The starting design was an 80-residue helical minibinder, and the modelling found no convincing place for it on its target, a glycosyltransferase from Actinomycetota.

Target sequence: MSPVTLICAPSVRNEIQQALFEQWRNSLGAQGFLVDALGREHYTIDPWGQLAKLMADVDGVVVLGFRQMDIRDGLWRRGTPEAAAVSTVWTSPWMHVEAGMAIASGKPVLVAPERGVAEGVFAAQNWTADVFGASAEHPWSLDVKRWAWVVRDRHSSRLPALNR

Starting design: MTEFEEYIEKLKEAFKEIVKNGGSLRDFIDKAFDILDELEDSDLTEDEIDKLFDFAWDLSQRARRYQANGGDFEEFLEDF

Folding the sequences together gives this model.
């Protein structure tokens, strides 16, 4: 039985992001993964229960942190002594929620920000042993291969060895 | 000996050393990634790098299957 991976990505994507999303799907599929993606099922009336169940059922999760919000004159931590002006790019807030749910599921998680996205779960200093980092622009880099190997290894450990 | 063959031997020797020191297959996976991380600075082609990943994976799965069938890792190592 092939390992199953879930791709989490913003639902609204520009042409470059859509092409990257398809490259991720195609690259993982070419490597023998069954690829599932959050789509219309995620936007149902009961999305949190369905998402938690889906994450419990897959073998690994990829979170694509596509650029979604340009912040030109932001004020970080407004009204505190740590307030700071920011000019940066964020992904959708939902990517952090979905990444957090995936991490909590205990599955190997690959977070792959687009260039410039470096906050929250996409900040490399927040990555742990089961949270791998890559770039959204490189769907089959060495970092992705490391994540894929851990997914395949854990999938094999749950099942009798696949003698092919 | 080519650079590719040197990495093959590095992976084999890492596996042998971990088994002899009482380590696990998961210890091998961690060590294998340390070795394979060096490939970003290598002269190897992408195809050769993919083959090294495949070799390390195949080695770990052969060892897992051998162990699951009641085999002895010392006997498994003699085929190297």
């Amino acid at each position: 039985m092939s390992p199953v991976t879930l791709i989490c990505a913003p639902s609204v994507r520009n042409e470059i992001q859509q092409a990257l999303f398809e490259q991720w799907r195609n690259s993982l599929g070419a490597q023998g993964f069954l690829v599932d993606a959050l789509g219309r099922e995620h936007y149902t009336i009961d999305p949190w229960g369905q998402l938690a169940k889906l994450m419990a059922d897959v073998d690994g999760v990829v979170v694509l942190g596509f650029r979604q919000m340009d912040i030109r004159d932001g004020l970080w931590r407004r009204g505190t002594p740590e307030a700071a002006a920011v000019s940066t790019v964020w992904t959708s807030p939902w990517m952090h929620v979905e990444a957090g749910m995936a991490i909590a599921s205990g599955k190997p998680v690959l977070v792959a920000p687009e260039r410039g996205v470096a906050e929250g779960v996409f900040a490399a200093q927040n990555w742990t042993a089961d949270v791998f980092g890559a770039s959204a622009e490189h769907p089959w880099s060495l970092d992705v291969k490391r994540w894929a190997w851990v997914v395949r290894d854990r999938h094999s450990s749950r099942l009798p060895a696949l003698n092919r | 000996m080519t650079e590719f063959e040197e990495y093959i031997e590095k992976l084999k020797e890492a596996f042998k050393e971990i088994v002899k020191n009482g380590g696990s297959l998961r210890d091998f996976i961690d060590k294998a990634f340390d070795i394979l991380d060096e490939l970003e600075d290598s002269d190897l082609t992408e195809d050769e790098i993919d083959k090294l990943f495949d070799f390390a994976w195949d080695l770990s799965q052969r060892a897992r299957r051998y162990q699951a069938n009641g085999g002895d890792f010392e006997e498994f190592l003699e085929d190297f």

All structures and binding outcomes described here were computed, and none has been measured. Each trial mutated the parent sequence, meaning the best design up to that point, and was compared with it. Mutated positions always belong to the binder.

Trial 1 changed F to D at position 33, in the second helix, and A to N at position 56, in the third. The pair underperformed in silico. Both mutations put polar groups in place of nonpolar ones, but neither design had a reliable pose, so no contact could account for the difference. The starting design remained the parent sequence.

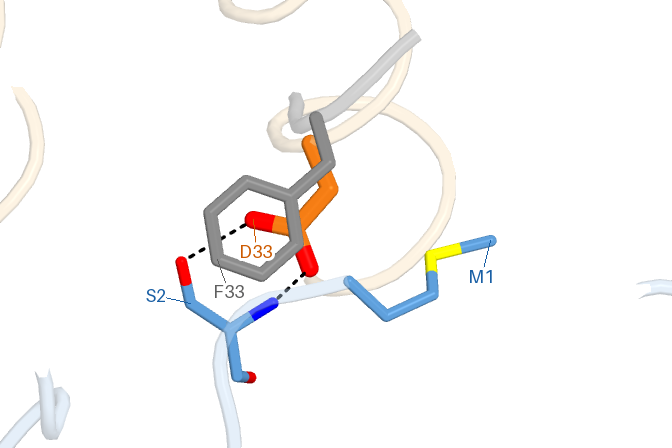
F to D at position 33 near target M1 and S2, with the old binder laid onto the new pose, the old side chain gray, the new one orange and target residues blue. The close-ups each come from a single predicted structure, whose polar contacts are dashed; only those that persist from model to model count as bonds in the text.

In trial 2, A to P at position 32, D to H at position 37 and R to Q at position 64 together scored below the parent sequence and were dropped. The binder's placement was still uncertain. A proline inside the second helix would be expected to disturb its backbone hydrogen bonds, though its effect could not be separated from the others.

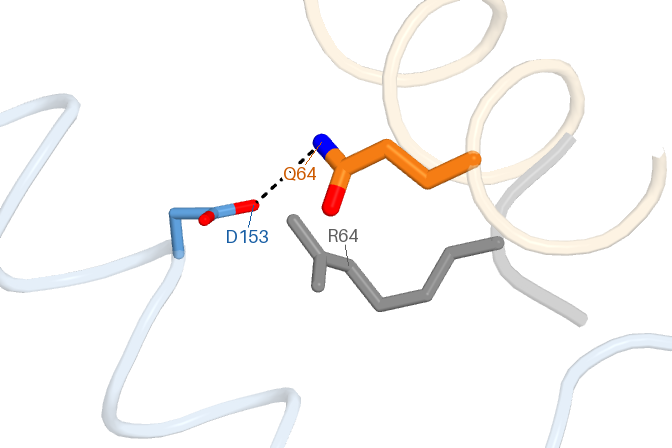
R to Q at position 64 near target D153, with the old binder laid onto the new pose.

Trial 3 made a single mutation, L to N at position 36, which was predicted to weaken binding and was not kept. Again there was no dependable pose to interpret. Asparagine is more polar than leucine and less suited to a helix, and either property may have mattered.

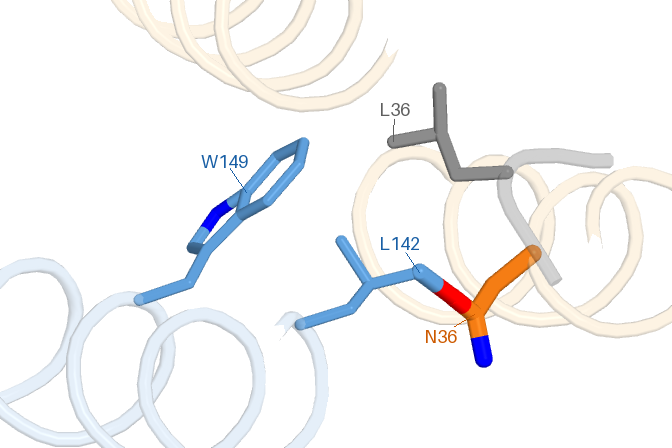
L to N at position 36, with target L142 and W149.

Trial 4 combined three mutations in the third helix: I to S at position 49, D to E at position 54 and N to Y at position 69. This design outperformed the start in silico by a wide margin and became the parent sequence. The binder now had a defined pose, with its second and third helices against the target helix bearing L142, K145, W149 and R152. Binder E54 formed a salt bridge with target R152, while S49 and Y69 made no consistent contact. Glutamate's extra methylene may have helped it reach the arginine, but the gain belonged to the three mutations together.

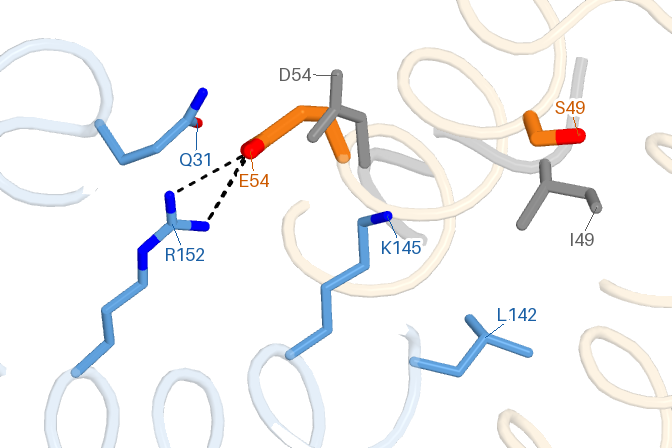
D to E at position 54 and I to S at position 49, with target Q31, L142, K145 and R152.

Next, trial 5 introduced I to Q at position 29, W to F at position 57 and R to H at position 65. The set was predicted to strengthen binding, and all three were carried forward. Binder Q29 still lay against target W149, as the isoleucine had, and added a hydrogen bond to the backbone of target R146. F57 covered the same target residues as the larger tryptophan: W149, R152 and D153. Binder R65 had been close to target R164, whereas H65 made no lasting contact, plausibly relieving repulsion between two positive charges. Binder F53 also gained packing against target W140. Any of these could have contributed.

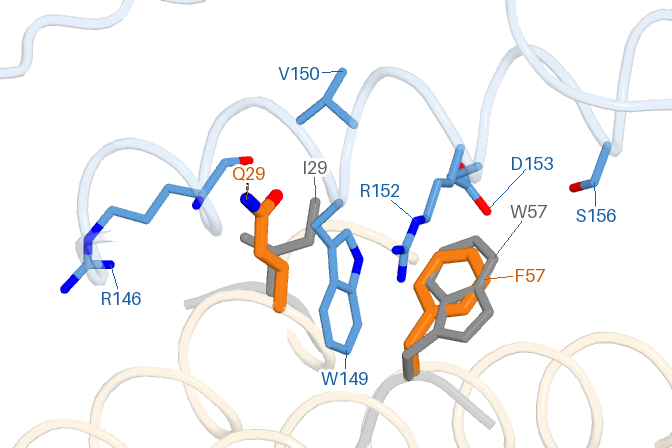
W to F at position 57 and I to Q at position 29, with target R146, W149, V150, R152, D153 and S156.

With A to G at position 32, trial 6 was inferior by the score, so the alanine stayed. Its methyl group had rested on target W149, which glycine hardly reached. The pose shifted: binder F33 left target L142 and K145 for V150, Q29 traded its bond to the R146 backbone for one to target D153, and binder D50 gained a hydrogen bond to target W140. The methyl probably helped seat the second helix on the indole ring, and glycine may also have loosened the helix itself.

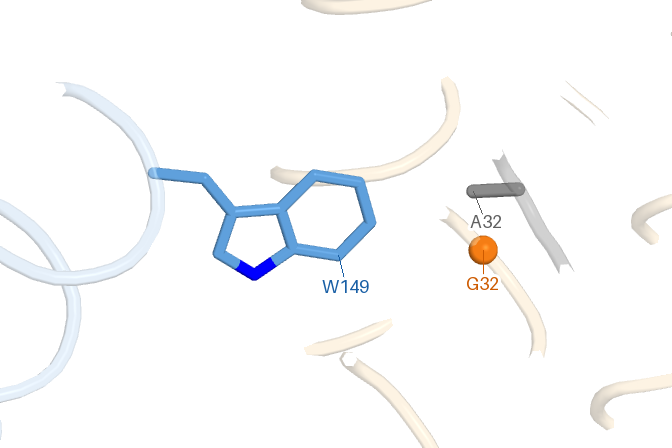
A to G at position 32, beside target W149.

Trial 7 paired A to G at position 56 with S to Q at position 60, and it scored far below the parent sequence. Both original side chains had packed against target W149. G56 gave up most of that contact, while Q60 kept it and added hydrogen bonds to W149 and target D153. The binder moved, however. Its E40 and F53 gained packing on target L142, but F33 lost it, and Q29 lost its hold on target R146 and W149. The longer glutamine may have displaced the binder, although two mutations were in play. The pair was discarded.

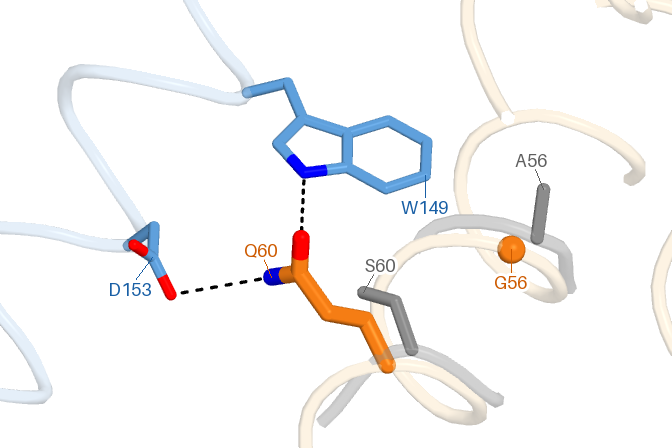
S to Q at position 60 and A to G at position 56, with target W149 and D153.

Trial 8, S to T at position 24 and A to R at position 68, scored about level with the parent sequence, which was retained. Neither the loop position 24 nor position 68 in the third helix engaged the target consistently before or after, in keeping with so little change.

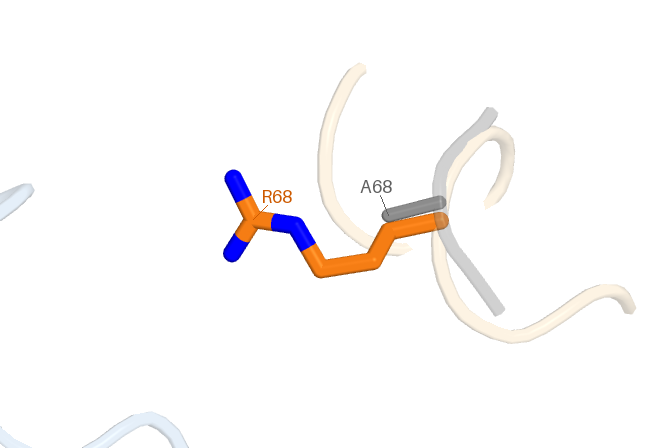
A to R at position 68, with no target residue close enough to be drawn.

In trial 9, F to W at position 33 and D to R at position 50 were predicted to weaken binding greatly, and neither was adopted. The design no longer had a credible pose. Binder F33 had fitted against target L142, K145, R146 and W149, where a larger ring might not have had room. D50 had formed a salt bridge with target K145, so arginine replaced an attraction with a likely repulsion. Either mutation could have been responsible.

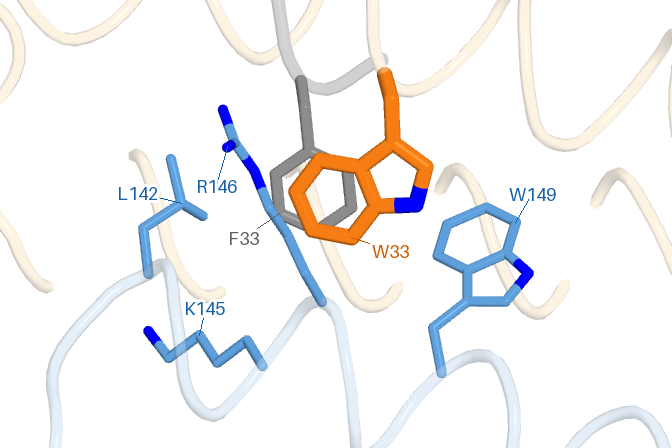
F to W at position 33, with target L142, K145, R146 and W149.

Trial 10 tested A to L at position 63 alone. It outperformed the parent sequence in silico and replaced it. Neither side chain made steady contact with the target, yet the pose changed. Binder E46 gained a salt bridge with target K145, D50 a hydrogen bond to target W140, and F53 packing against target L142. In exchange, binder Q29 lost its bond to the R146 backbone, A32 came off W149 and F33 came off L142. The effect was presumably indirect, perhaps through packing among the binder's own helices.

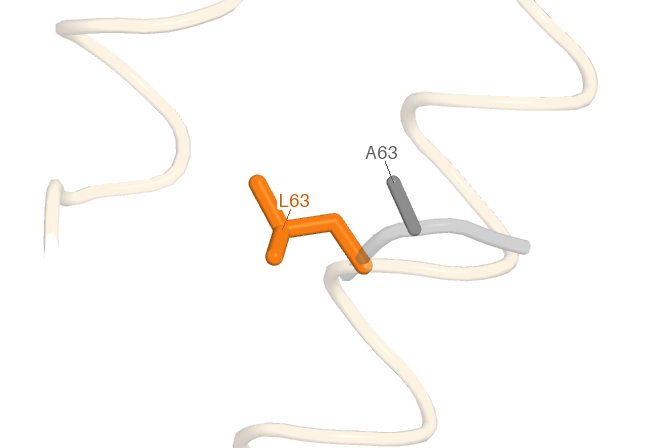
A to L at position 63, with no target residue near enough to be shown.

Trial 11 changed E to T at position 13, E to D at position 40 and F to L at position 76, with essentially no effect on predicted binding, and the parent sequence stood. Positions 13 and 76 lay away from the interface, and D40 leaned on target L142 as the glutamate had. Binder E46 lost its salt bridge to target K145 and R64 its hydrogen bond to the backbone of target D153, which suggested that neither was essential.

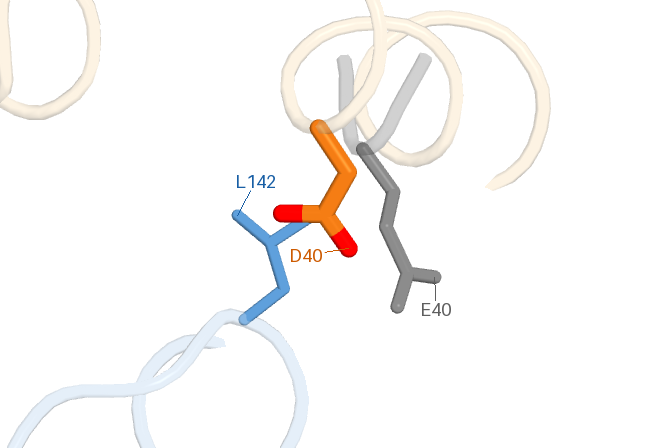
E to D at position 40, beside target L142.

Trial 12 brought together A to G at position 56 and A to R at position 68. The result was superior by the score and became the parent sequence. G56 only grazed target W149, where alanine had packed, and binder A32 returned to that ring as Q29 left it. R68 now brushed target S157, L159, P160 and A161. These light contacts did not clearly explain the gain. Both mutations had appeared earlier, with different partners and before L63 was in place, so their value seemed to depend on context. The result also made Q60 the likelier cause of the loss in trial 7.

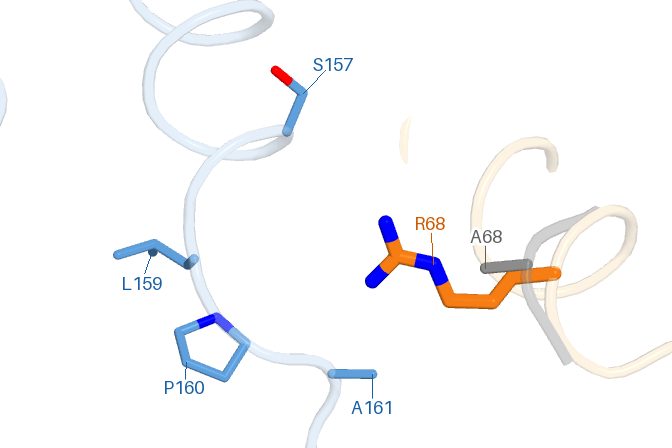
A to R at position 68, with target S157, L159, P160 and A161.

For trial 13, the mutations were L to M at position 25, L to V at position 36 and F to Y at position 57. The design underperformed heavily in silico and was set aside. M25, like the leucine, only skimmed target D153. L36 had lightly touched target L142 and W149, whereas V36 packed on L142 alone. Y57 kept the phenylalanine's packing and added a hydrogen bond to the backbone of target R152, while binder E40 and F53 gained packing on target L142 and W149, respectively. The contacts did not explain so large a fall, though valine's poor helix propensity was one possibility.

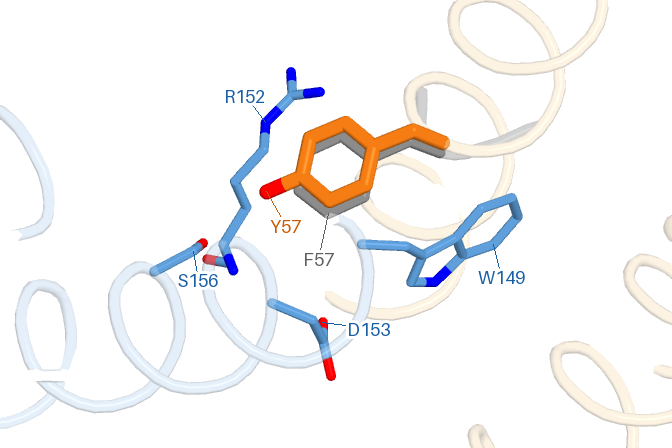
F to Y at position 57, with target W149, R152, D153 and S156.

Trial 14, D to Q at position 50, scored below the parent sequence, and the aspartate was kept. D50 had held a salt bridge to target K145 and a hydrogen bond to target W140. Neutral Q50 instead hydrogen-bonded to target Q31 and K145. This single mutation suggested that the site preferred a negative charge, as did the loss with arginine here in trial 9.

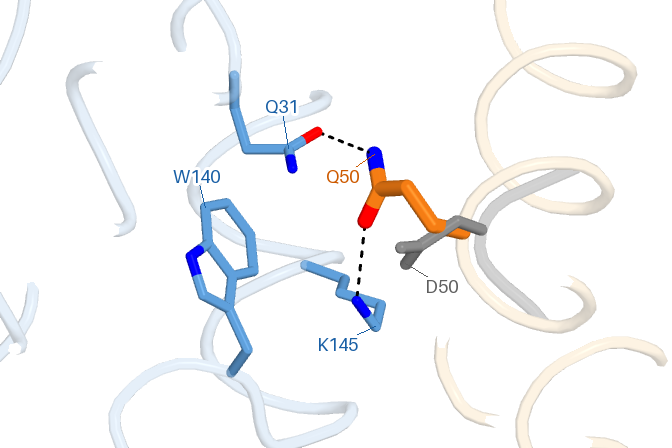
D to Q at position 50, with target Q31, W140 and K145.

Trial 15 made L to W at position 39, E to S at position 54 and R to W at position 68. Predicted binding weakened sharply, and the set was not carried forward. W39 packed on target L142 as the leucine had, S54 lost the salt bridge to target R152, and W68 kept only a slight touch on target A161. The missing salt bridge was a plausible cause, but the two bulky tryptophans could have shared the blame.

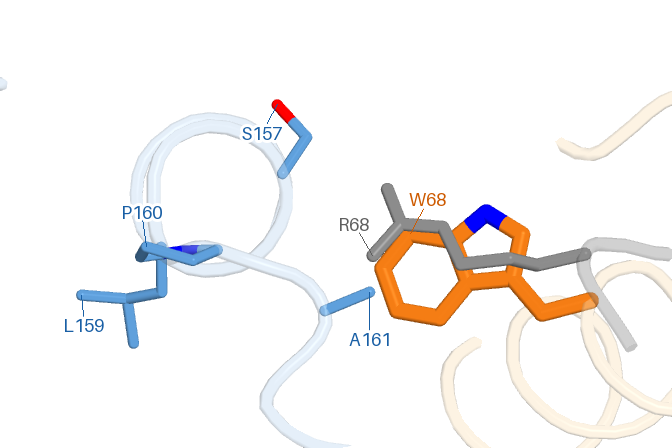
R to W at position 68, with target S157, L159, P160 and A161.

Trial 16 combined L to H at position 25, F to Y at position 57 and R to H at position 64, and it roughly matched the parent sequence in silico without replacing it. H64 lost the arginine's salt bridge to target D153 and most of its contact with target S157. Meanwhile, H25 hydrogen-bonded to D153 and binder R26 formed a salt bridge with it, perhaps compensating. Binder Q29 and F53 took up packing on target W149 as F28 left it. Y57 again bonded to the backbone of target R152, so the tyrosine alone was unlikely to explain the fall in trial 13.

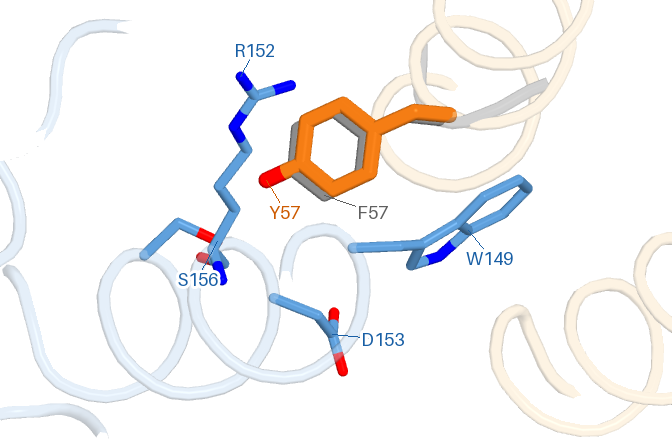
F to Y at position 57, shown with target W149, R152, D153 and S156.

The best design overall was the one from trial 12, which scored far above the start and had a confidently predicted interface. It carried Q29, S49, E54, G56, F57, L63, H65, R68 and Y69.

Final design: MTEFEEYIEKLKEAFKEIVKNGGSLRDFQDKAFDILDELEDSDLTEDESDKLFEFGFDLSQRLRHYQRYGGDFEEFLEDF

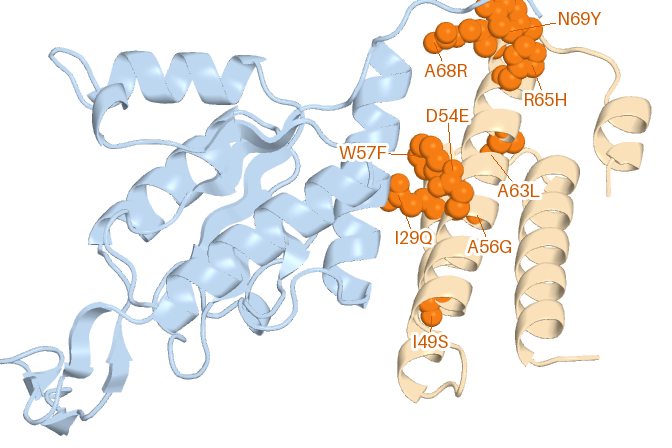
The whole final complex, with the target pale blue, the binder pale orange and side chains that differ from the start as orange spheres.

The predictions favored a binder that wrapped target W149 with aromatic rings and small side chains: F28, A32 and F33 from the second helix, and F57 and S60 from the third. Beside these, binder L39 and F53 covered target L142, and farther along Y69 rested on target A161. Around this core, they favored complementary charges, with binder D37 facing target R146, E46 and D50 facing K145, and E54 facing R152. Target D153 was met by a hydrogen bond from binder Q61 and a salt bridge from R64, although other donors seemed able to stand in.

Single mutations gave the clearest support to alanine at position 32, aspartate at 50 and leucine at 63, the last acting from outside the interface, and argued against asparagine at 36. Less directly, the predictions disfavored larger side chains at 33 and 60, loss of the acid at 54, and a positive charge at 65 near target R164. Added hydrogen bonds did not reliably help, and the modelled binding appeared to depend more on keeping the helices seated around target W149 with the charges matched.